# Side-chain replacements in a nanobody against a YhcG N-terminal domain protein

The target was a bacterial YhcG N-terminal domain-containing protein, and the sequence used may represent just one domain of it. The site was a mostly helical surface with adjoining loops, where acidic side chains lay beside aromatic and aliphatic ones.

Target sequence: MTKKTQNLHNVDLFQDLSEMIEQSQKQIAKVANSALTLLFWNVGNRISNEILNNERAAYGKQIVATISAQLEANYGRNFTEKNVRRMIQFAEEFPDFQIVVTLSRQLSWSHFFNINHFVSKLKF

Starting nanobody (VHH): QLQLVESGGGLVQAGGSLRLSCTASGSIYTAGWFRQGPGKEREFVAVITRKGGRTYYVDSVKGRFTISRDNAKNTLYLQMNSLKSEDTAVYYCAATDEAARYTTYWGKGTRVTVSS

Modelled complex:
């Protein structure tokens, strides 16, 4: 009786601590993914507004290529021209920021574009 | 202002199905379904975009729920299959107006109760 009871207590302790640790790890990842999604929306929205304010189709094509090259060189693979164009598309599809805040609590960037890459770390 | 009216909610047993409808008074841009369980924050369920009809789902309903739209009828649908008790909530239709895309309009909601 006593040894079974002690073994059950040890299992309960490890399980309780494991659940605590795993919940914290999930929360940290969720916050990071949400912040990246909101960042990417803001980047796309700012570029989209820049294009609209200039009214030239040639300007829009040129500025996206130019700014994405600069962003990628300074901040890494999250800012390839392909991904920056996704940010612009995202901001155009979801123009209400309050909806984006709600969606970002539950969806990562990869969910919106069915992409499989690791964006959990920001590069400084 | 865009008016949105949901229908199709009700009581259903676990494993069952329901189809929600949302009829809009005018053309809709990006639209979706959200839900709020008792004492919980409103959560995203499914969204469908205007261009390309791209769809997004919260992980807990992926494979079970299907969002669709009929633009000729200004109507949004949510087919809910394999319902679970955790799906119990008030379901809200939300949409942006095609002309005024920066503003989201909300329906009054339709209650879905899933019993075990």
């Amino acid at each position: 009786m006593t040894k079974k009871t002690q073994n059950l207590h040890n299992v309960d302790l490890f399980q309780d601590l494991s659940e605590m640790i795993e919940q914290s790890q999930k929360q940290i990842a969720k916050v990071a993914n949400s912040a990246l999604t909101l960042l990417f929306w803001n980047v796309g929205n700012r570029i989209s507004n820049e294009i609209l304010n200039n009214e030239r189709a040639a300007y829009g094509k040129q500025i996206v290529a130019t700014i994405s090259a600069q962003l990628e060189a300074n901040y890494g693979r999250n800012f390839t021209e392909k991904n920056v164009r996704r940010m612009i598309q995202f901001a155009e599809e979801f123009p209400d920021f309050q909806i984006v805040v709600t969606l970002s609590r539950q969806l990562s960037w990869s969910h919106f574009f069915n992409i499989n890459h690791f964006v959990s770390k920001l590069k400084f | 202002q865009l008016q949105l009216v949901e229908s199709g909610g009700g009581l259903v047993q676990a494993g069952g199905s329901l189809r929600l409808s949302c009829t809009a008074s005018g053309s809709i841009y990006t639209a979706g379904w959200f839900r709020q369980g008792p004492g919980k924050e409103r959560e995203f369920v499914a969204v469908i975009t205007r261009k390309g009809g791209r769809t997004y789902y919260v992980d807990s309903v992926k494979g079970r729920f299907t969002i669709s739209r009929d633009n000729a009828k200004n109507t949004l649908y949510l087919q809910m299959n394999s319902l679970k008790s955790e799906d119990t909530a008030v379901y809200y239709c939300a949409a942006t107006d095609e002309a005024a895309r920066y503003t989201t309009y909300w329906g009054k909601g339709t209650r879905v109760t899933v019993s075990s």

All structures and binding effects described here were inferred by computation, and none was measured. Residues are numbered sequentially along each chain, without an antibody scheme, and belong to the binder unless assigned to the target.

In the starting model, the nanobody's three variable loops, CDR1, CDR2 and CDR3, gathered around the target's stretch from Glu92 to Asp96. CDR2 and the strand after it also reached target His111, Phe112 and Phe113, while the framework's Phe34 and Phe44 covered the area around target Leu103. In each round, a script made replacements in the incumbent, the best design so far, and the variant was compared with it.

## The loops around target Glu92 to Asp96

Round 1 put isoleucine in place of Thr96, a CDR3 residue with no persistent target contact. Predicted binding was sharply reduced, and the starting design was kept. The variant could not be placed reliably on the target, and the contacts offered no explanation for so large an effect.

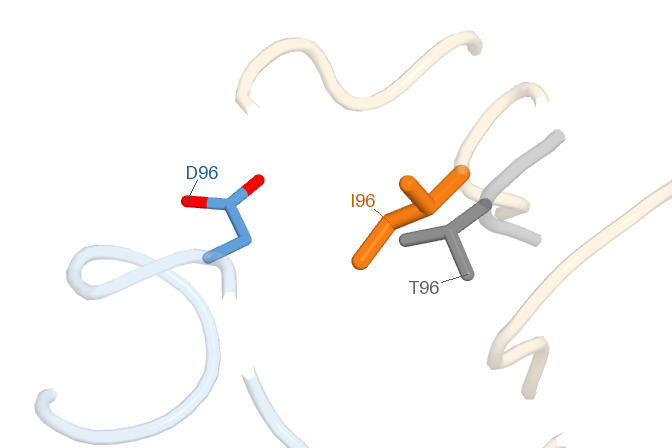
Isoleucine in place of Thr96 near target Asp96, with the old side chain gray, the new one orange and the target blue. Throughout, dashed lines are the polar contacts of just the one model drawn; the text goes by what most predictions agree on, which may be fewer bonds.

Round 2 tried isoleucine in place of Thr30 in CDR1. The threonine had hydrogen-bonded to the backbone of target Glu93 and rested against target Phe94. This variant ranked far worse, and its binding geometry was uncertain. Isoleucine keeps threonine's branching but has an ethyl group where the hydroxyl was, which may have been too bulky so near the target's backbone.

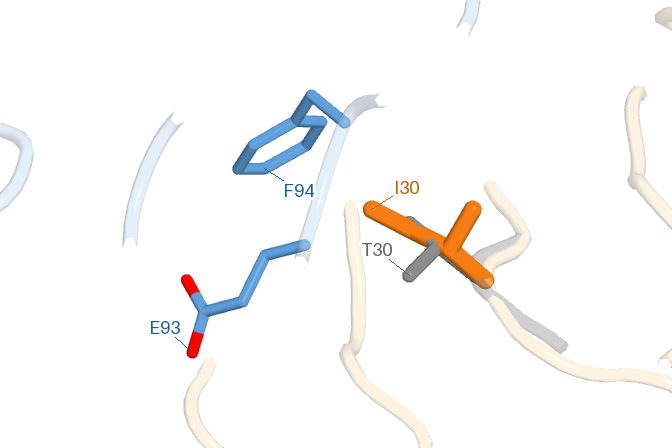
Isoleucine in place of Thr30, overlaid on the incumbent's pose beside target Glu93 and Phe94.

Round 3 combined glutamine in place of Tyr102 with asparagine in place of Thr104, both in CDR3. Tyr102 had lain against target Pro95, while Thr104 had hydrogen-bonded to target Asp96 through both backbone and side chain and touched target Ile99. The pair was predicted to impair binding severely. No dependable complex emerged. Both amides may have offered poorer nonpolar packing, but their effects could not be separated.

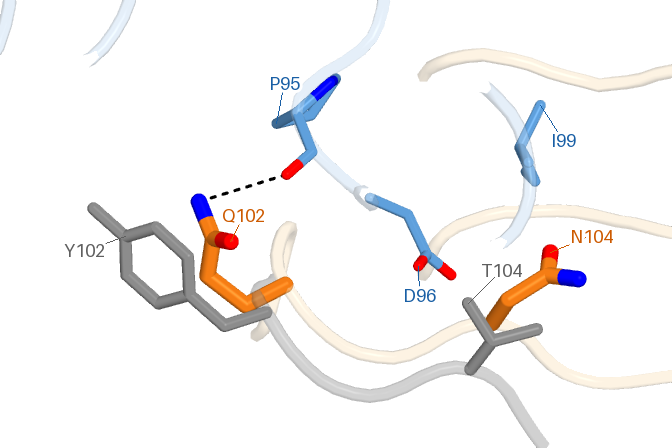
Glutamine in place of Tyr102 and asparagine in place of Thr104, with target Pro95, Asp96 and Ile99.

In round 4, CDR2 received tryptophan in place of Arg50 and arginine in place of Lys51. Arg50 had no lasting contact, and Lys51 only grazed target Glu93. Predicted binding was reduced. The tryptophan found no partner, and the new arginine engaged no more than the lysine had. Meanwhile, Arg54 lost its hold on target Phe112 and Phe113, and Asp59 lost its hydrogen bond to target His111, suggesting that the replacements had shifted the neighboring segment.

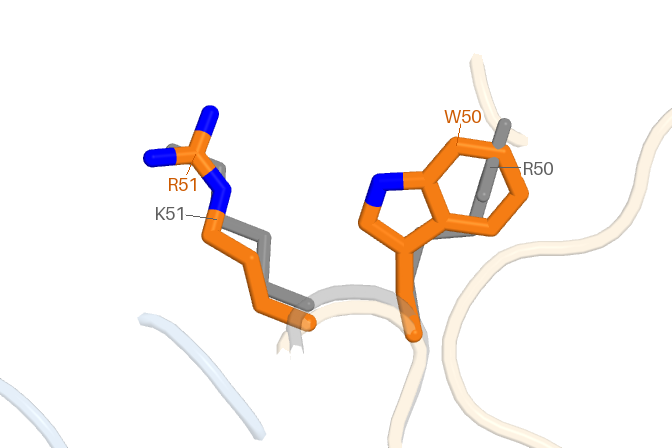
Tryptophan in place of Arg50 and arginine in place of Lys51, with no target residue near enough to draw.

Round 5 placed alanine in place of Thr104, the partner of target Asp96 and Ile99. The replacement was predicted to be strongly deleterious, and the nanobody's position became uncertain. Alanine can still make a backbone hydrogen bond, so the result pointed to threonine's side chain, whose hydroxyl suits a carboxylate and whose methyl suits a nonpolar neighbor.

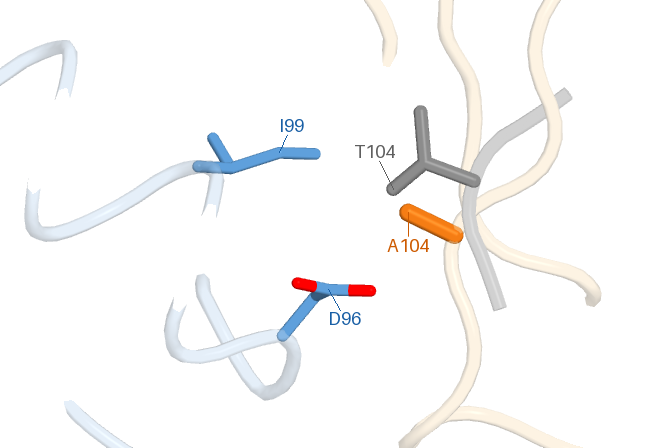
Alanine in place of Thr104, beside target Asp96 and Ile99.

Round 6 paired aspartate in place of Thr30 with glycine in place of Glu98. Thr30 had engaged target Glu93 and Phe94, whereas Glu98 in CDR3 had no regular partner. The variant ranked far worse and gave no trustworthy arrangement. Aspartate may have been repelled by the acidic surface, or glycine may have loosened CDR3.

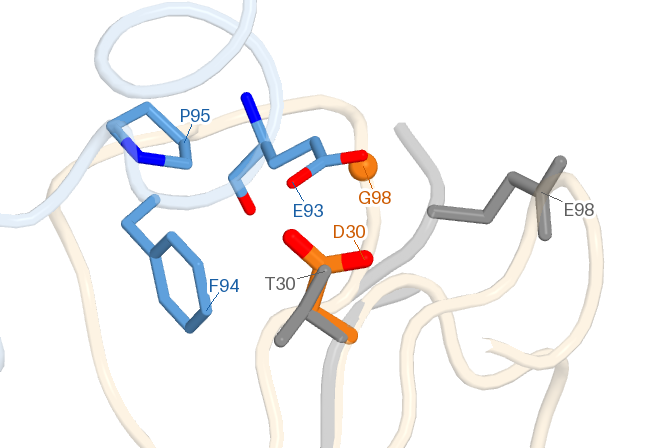
Aspartate in place of Thr30 and glycine in place of Glu98, overlaid on the incumbent's pose with target Glu93, Phe94 and Pro95.

## The aromatic patch at target Phe94 and Phe112

Round 7 introduced glutamate in place of Tyr29 and leucine in place of Val47. Tyr29 in CDR1 had hydrogen-bonded to the backbone of target Glu92 and leaned on target Glu93, and Val47, just before CDR2, had touched target Phe94. Predicted binding was reduced, and the new contacts could not be read with confidence. A negative charge beside the target's glutamates and extra bulk against its phenylalanine were both plausible causes.

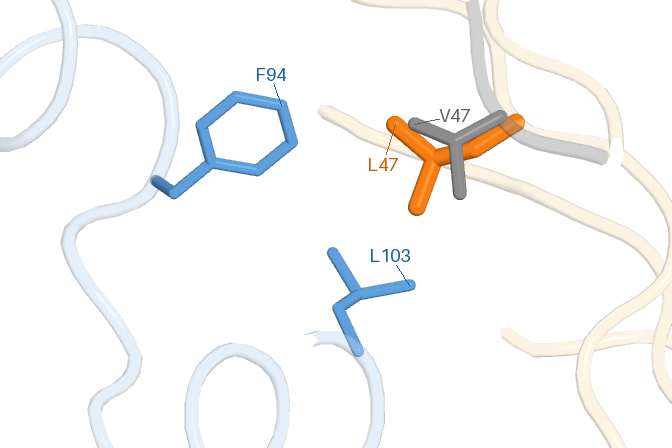
Leucine in place of Val47, with target Phe94 and Leu103.

Round 8 brought valine in place of Thr30, next to target Glu93 and Phe94, and tryptophan in place of Tyr102, against target Pro95. Predicted binding was essentially unchanged, so the starting design remained the incumbent. Val30 kept the contact with target Phe94 without the hydrogen bond, and Trp102 still covered target Pro95. Tyr56 gained a hydrogen bond to target Glu93, but it and Asp59 let go of target His111, and Trp106 left target Ile99. Valine is nearly threonine's shape, so the contrast with isoleucine suggested that fit mattered more than the hydroxyl at position 30, although compensation by the tryptophan was possible.

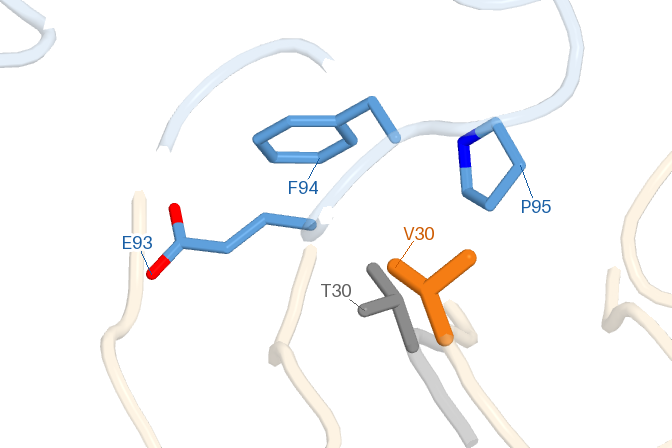
Valine in place of Thr30, with target Glu93, Phe94 and Pro95.

Round 9 set threonine in place of Arg54. This CDR2 arginine had formed a salt bridge with target Glu93, hydrogen-bonded to the backbone of target Phe112 and lain against target Phe113. The replacement was predicted to impair binding, and no well-defined complex resulted. A short, neutral side chain presumably could neither span those partners nor complement the glutamate's charge.

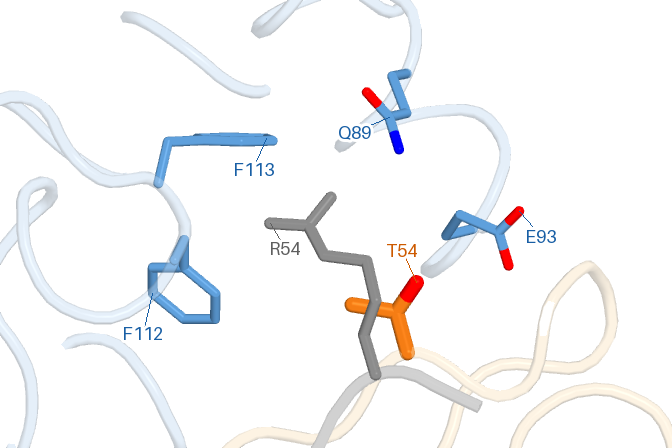
Threonine in place of Arg54, with target Gln89, Glu93, Phe112 and Phe113.

Round 10 used histidine in place of Tyr56 and phenylalanine in place of Tyr102. Tyr56, just after CDR2, had contacted target Phe94, His111 and Phe112 and hydrogen-bonded to the backbone of the last, while Tyr102 had met target Pro95. The pair was predicted to be neutral and was not kept. His56 retained only its packing against target Phe112, and Phe102 stayed on target Pro95. Tyr29 lost contact with target Glu93, as did Val58 with target Gln106. The tolerance hinted that neither tyrosine hydroxyl was essential.

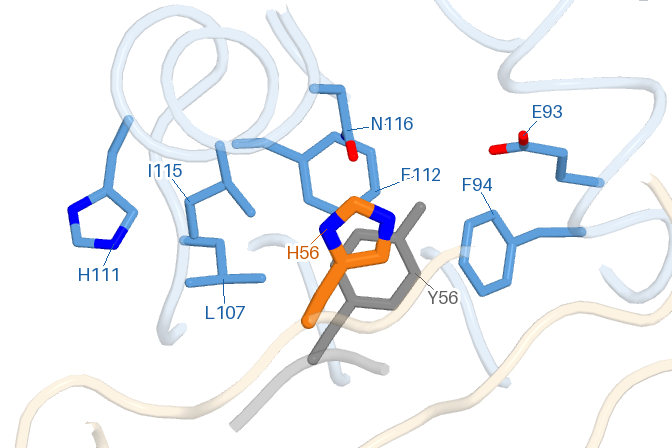
Histidine in place of Tyr56, among target residues including Phe94, Leu107, His111 and Phe112.

## CDR2 and CDR3 between target Gln89 and Ile99

Round 11 put arginine in place of Gly52 and serine in place of Tyr102. The CDR2 glycine had made no sustained contact, and the tyrosine had rested on target Pro95. Predicted binding was improved, and the variant became the incumbent, carrying both replacements forward.

Arg52 formed a salt bridge with target Glu93 and both packed against and hydrogen-bonded to target Gln89, while Ser102 only brushed target Pro95 and Asp96. Lys51 gained packing and a salt bridge with target Glu92, and Tyr56 reached target Leu107. In exchange, Phe34 lost target Thr102, and Glu43 and Val58 lost target Gln106. Better charge pairing with the acidic helix was a likely reason for the gain, but neither replacement was tested alone.

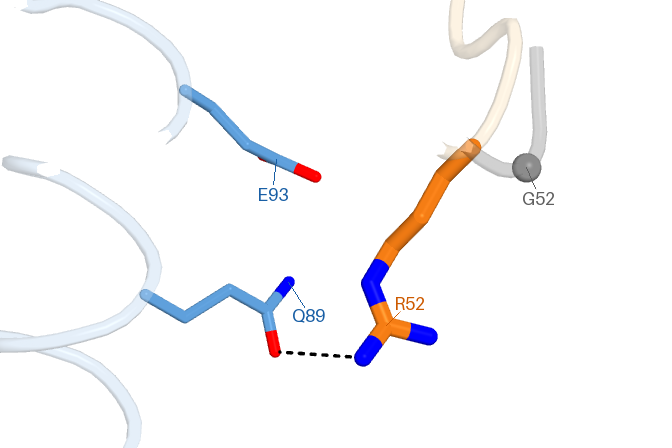
Arginine in place of Gly52, with target Gln89 and Glu93.

Round 12 tried glutamine in place of Arg52, the new partner of target Gln89 and Glu93, and arginine in place of Thr96, which now lightly touched target Asp96. The variant ranked far worse and had no reliable docked position. Its net charge was the same, so the location of the charge may have mattered, or position 96 may have been unable to accommodate arginine.

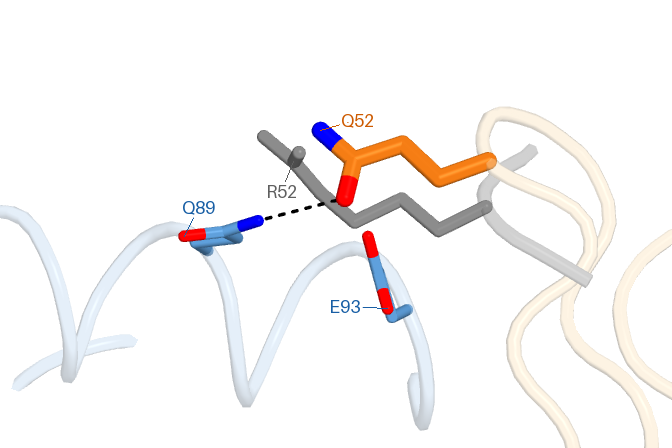
Glutamine in place of Arg52, with target Gln89 and Glu93.

Round 13 repeated isoleucine in place of Thr96, this time with the threonine at the fringe of target Asp96. The replacement was predicted to be deleterious. Ile96 did pack against target Pro95, but Lys51 lost its packing and salt bridge with target Glu92, and Arg52 lost its hydrogen bond to target Gln89. The local gain may have come with a shift that cost CDR2 more.

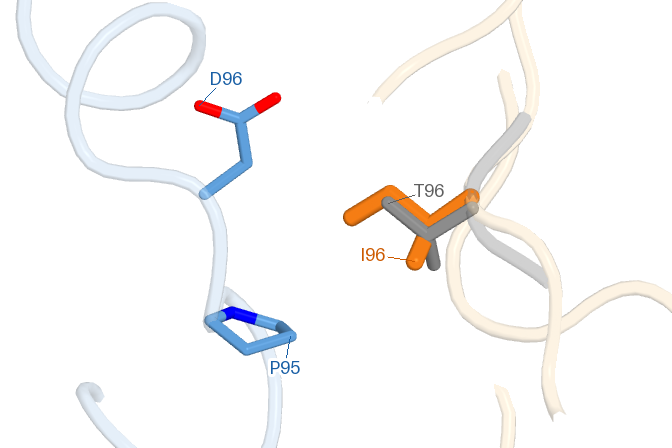
Isoleucine in place of Thr96, with target Pro95 and Asp96.

Round 14 combined tyrosine in place of Thr96 with arginine in place of Thr104. The former threonine had scarcely reached target Asp96, while the latter had hydrogen-bonded to it and touched target Ile99. Predicted binding was reduced. Tyr96 spread across target Pro95, Asp96 and Ile99, and Arg104 made a salt bridge with target Asp96 while still touching target Ile99. The hydrogen bond to target Gln89 passed from Arg52 to Arg54, and Tyr56 left target Leu107. The new contacts may not have repaid the loss of Thr104's close hydrogen bonding, though either replacement could have been responsible.

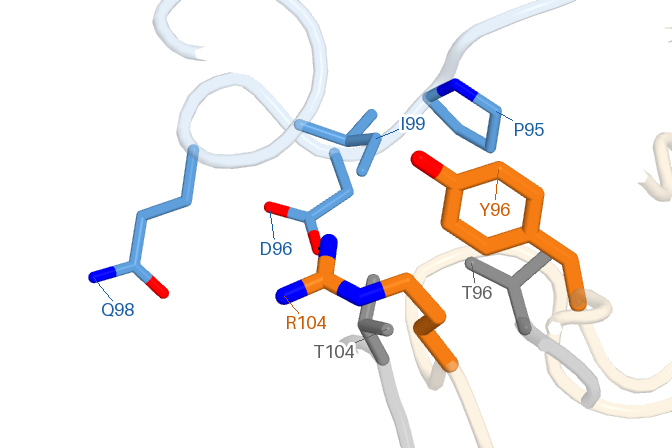
Tyrosine in place of Thr96 and arginine in place of Thr104, with target Pro95, Asp96, Gln98 and Ile99.

## The target's Phe94 loop and its flanking helices

Round 15 placed arginine in place of Thr30, which sat against target Phe94 and the backbone of target Glu93. This was predicted to impair binding greatly, and the model settled on no convincing orientation. Despite the nearby acids, a long cationic side chain probably lacked room here, in keeping with the isoleucine result at this position.

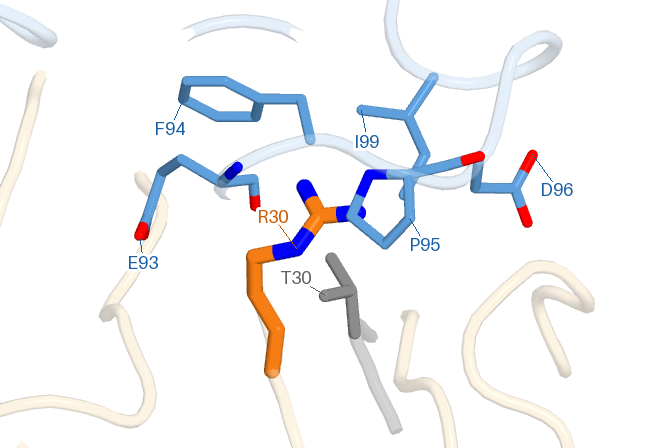
Arginine in place of Thr30, with target Glu93, Phe94, Pro95, Asp96 and Ile99.

Round 16 introduced valine in place of Tyr56. The tyrosine had contacted target Phe94, Leu107, His111 and Phe112 and hydrogen-bonded to the backbone of the last. The variant ranked better and became the incumbent, adding Val56 to Arg52 and Ser102.

Valine touched only target His111 and Phe112. However, Arg54 formed its salt bridge with target Glu93 and Asp59 its hydrogen bond to target His111, as both had in the starting design, while Arg52 gave up its hydrogen bond to target Gln89. A compact side chain suited to a beta strand may have let its neighbors seat better, outweighing the contacts lost with the ring.

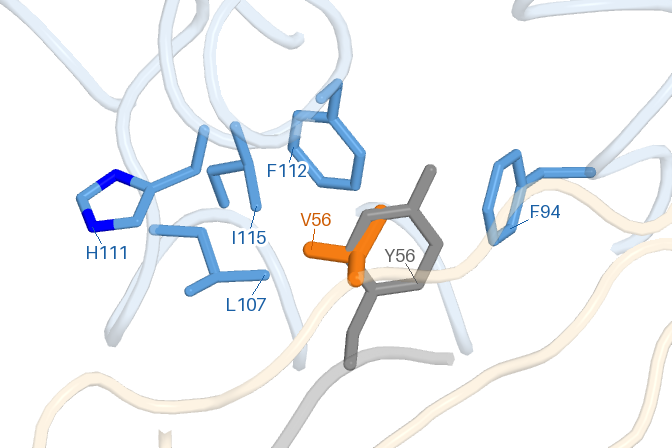
Valine in place of Tyr56, with target Phe94, Leu107, His111, Phe112 and Ile115.

Round 17 paired asparagine in place of Thr30 with glycine in place of Arg101. Thr30 still engaged target Glu93 and Phe94, and Arg101 in CDR3 lay against target Pro95. Predicted binding was greatly reduced, with a pose too uncertain to interpret. Asparagine lacks the shape that threonine and valine share, and glycine removes a packing side chain, so either could have contributed.

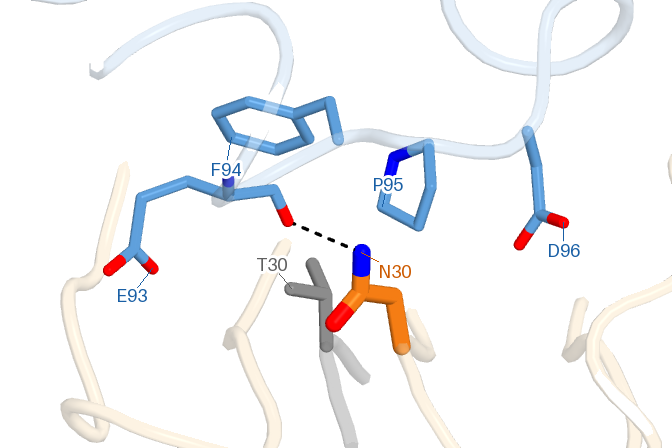
Asparagine in place of Thr30, with target Glu93, Phe94, Pro95 and Asp96.

Round 18 set leucine in place of Arg52, which by then only rested against target Gln89, and glutamine in place of Thr104, the partner of target Asp96 and Ile99. The pair was predicted to be strongly deleterious. No secure placement was found. The result fitted a preference for threonine at position 104, although removing a positive charge near the acidic helix might also have mattered.

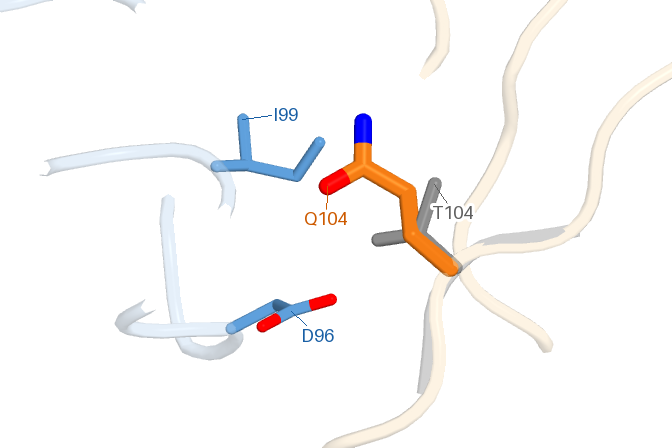
Glutamine in place of Thr104, overlaid on the incumbent's pose with target Asp96 and Ile99.

Round 19 brought leucine in place of Val47, against target Phe94, and proline in place of Ser102, which skimmed target Pro95 and Asp96. The variant ranked far worse, and its interface could not be modelled with confidence. Leucine may have crowded the target's ring, or proline may have distorted CDR3. As in round 7, the leucine's effect was not isolated.

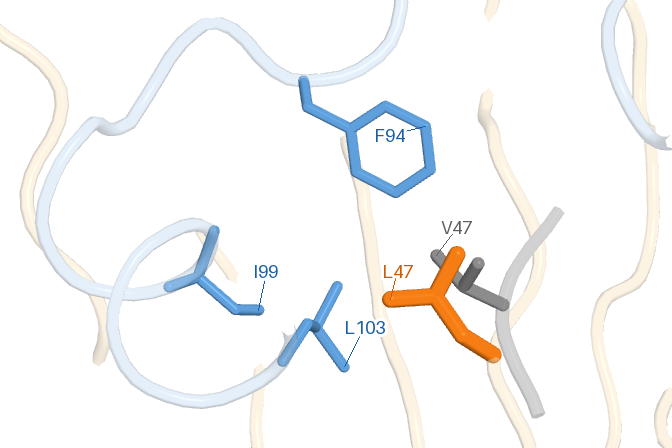
Leucine in place of Val47, with target Phe94, Ile99 and Leu103.

## The interface as a whole

The best design overall was the incumbent from round 16, with arginine in place of Gly52, valine in place of Tyr56 and serine in place of Tyr102. It ranked far better than the start, and its interface was predicted with confidence.

Final nanobody: QLQLVESGGGLVQAGGSLRLSCTASGSIYTAGWFRQGPGKEREFVAVITRKRGRTVYVDSVKGRFTISRDNAKNTLYLQMNSLKSEDTAVYYCAATDEAARSTTYWGKGTRVTVSS

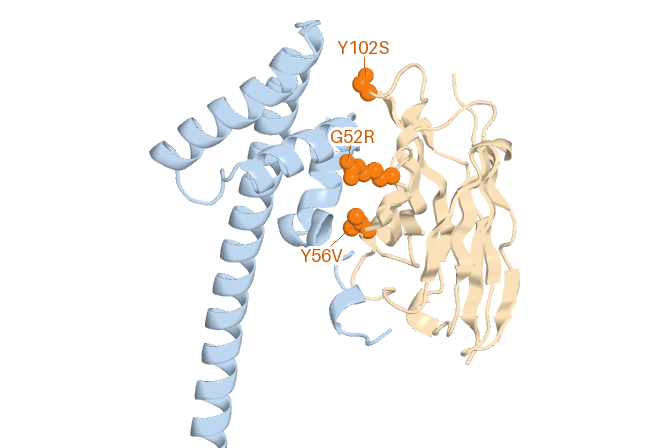
The final complex, with the target pale blue, the binder pale orange and the side chains that differ from the start as orange spheres.

The predictions favored small, branched side chains against the target's stretch from Glu93 to Ile99. Position 30 suited threonine, with valine tolerated in one pairing, while every variant with isoleucine, arginine, aspartate or asparagine there ranked far worse. Position 104 favored threonine, which served both target Asp96 and Ile99. Thr96 was also best left alone, since variants with larger residues ranked worse even when they added contacts.

Toward the target's acidic helix, the predictions favored long, positive side chains in CDR2: arginine at 54, and arginine at 52 as introduced together with Ser102. Position 102 did not need a ring in that setting, and compact valine was preferred to tyrosine at 56. Tyr29, Val47 and Thr49 supplied further packing around target Glu93 and Phe94, with Arg101 on target Pro95. Phe34 and Phe44 covered target Leu103, and Asp59 hydrogen-bonded to target His111, though those binder positions were never varied.

The changes to avoid were extra bulk at 30 or 96, loss of threonine at 104 and a short neutral residue at 54. On the weaker evidence of paired replacements, the predictions also disfavored acidic residues in CDR1, leucine at 47, and glycine or proline in CDR3.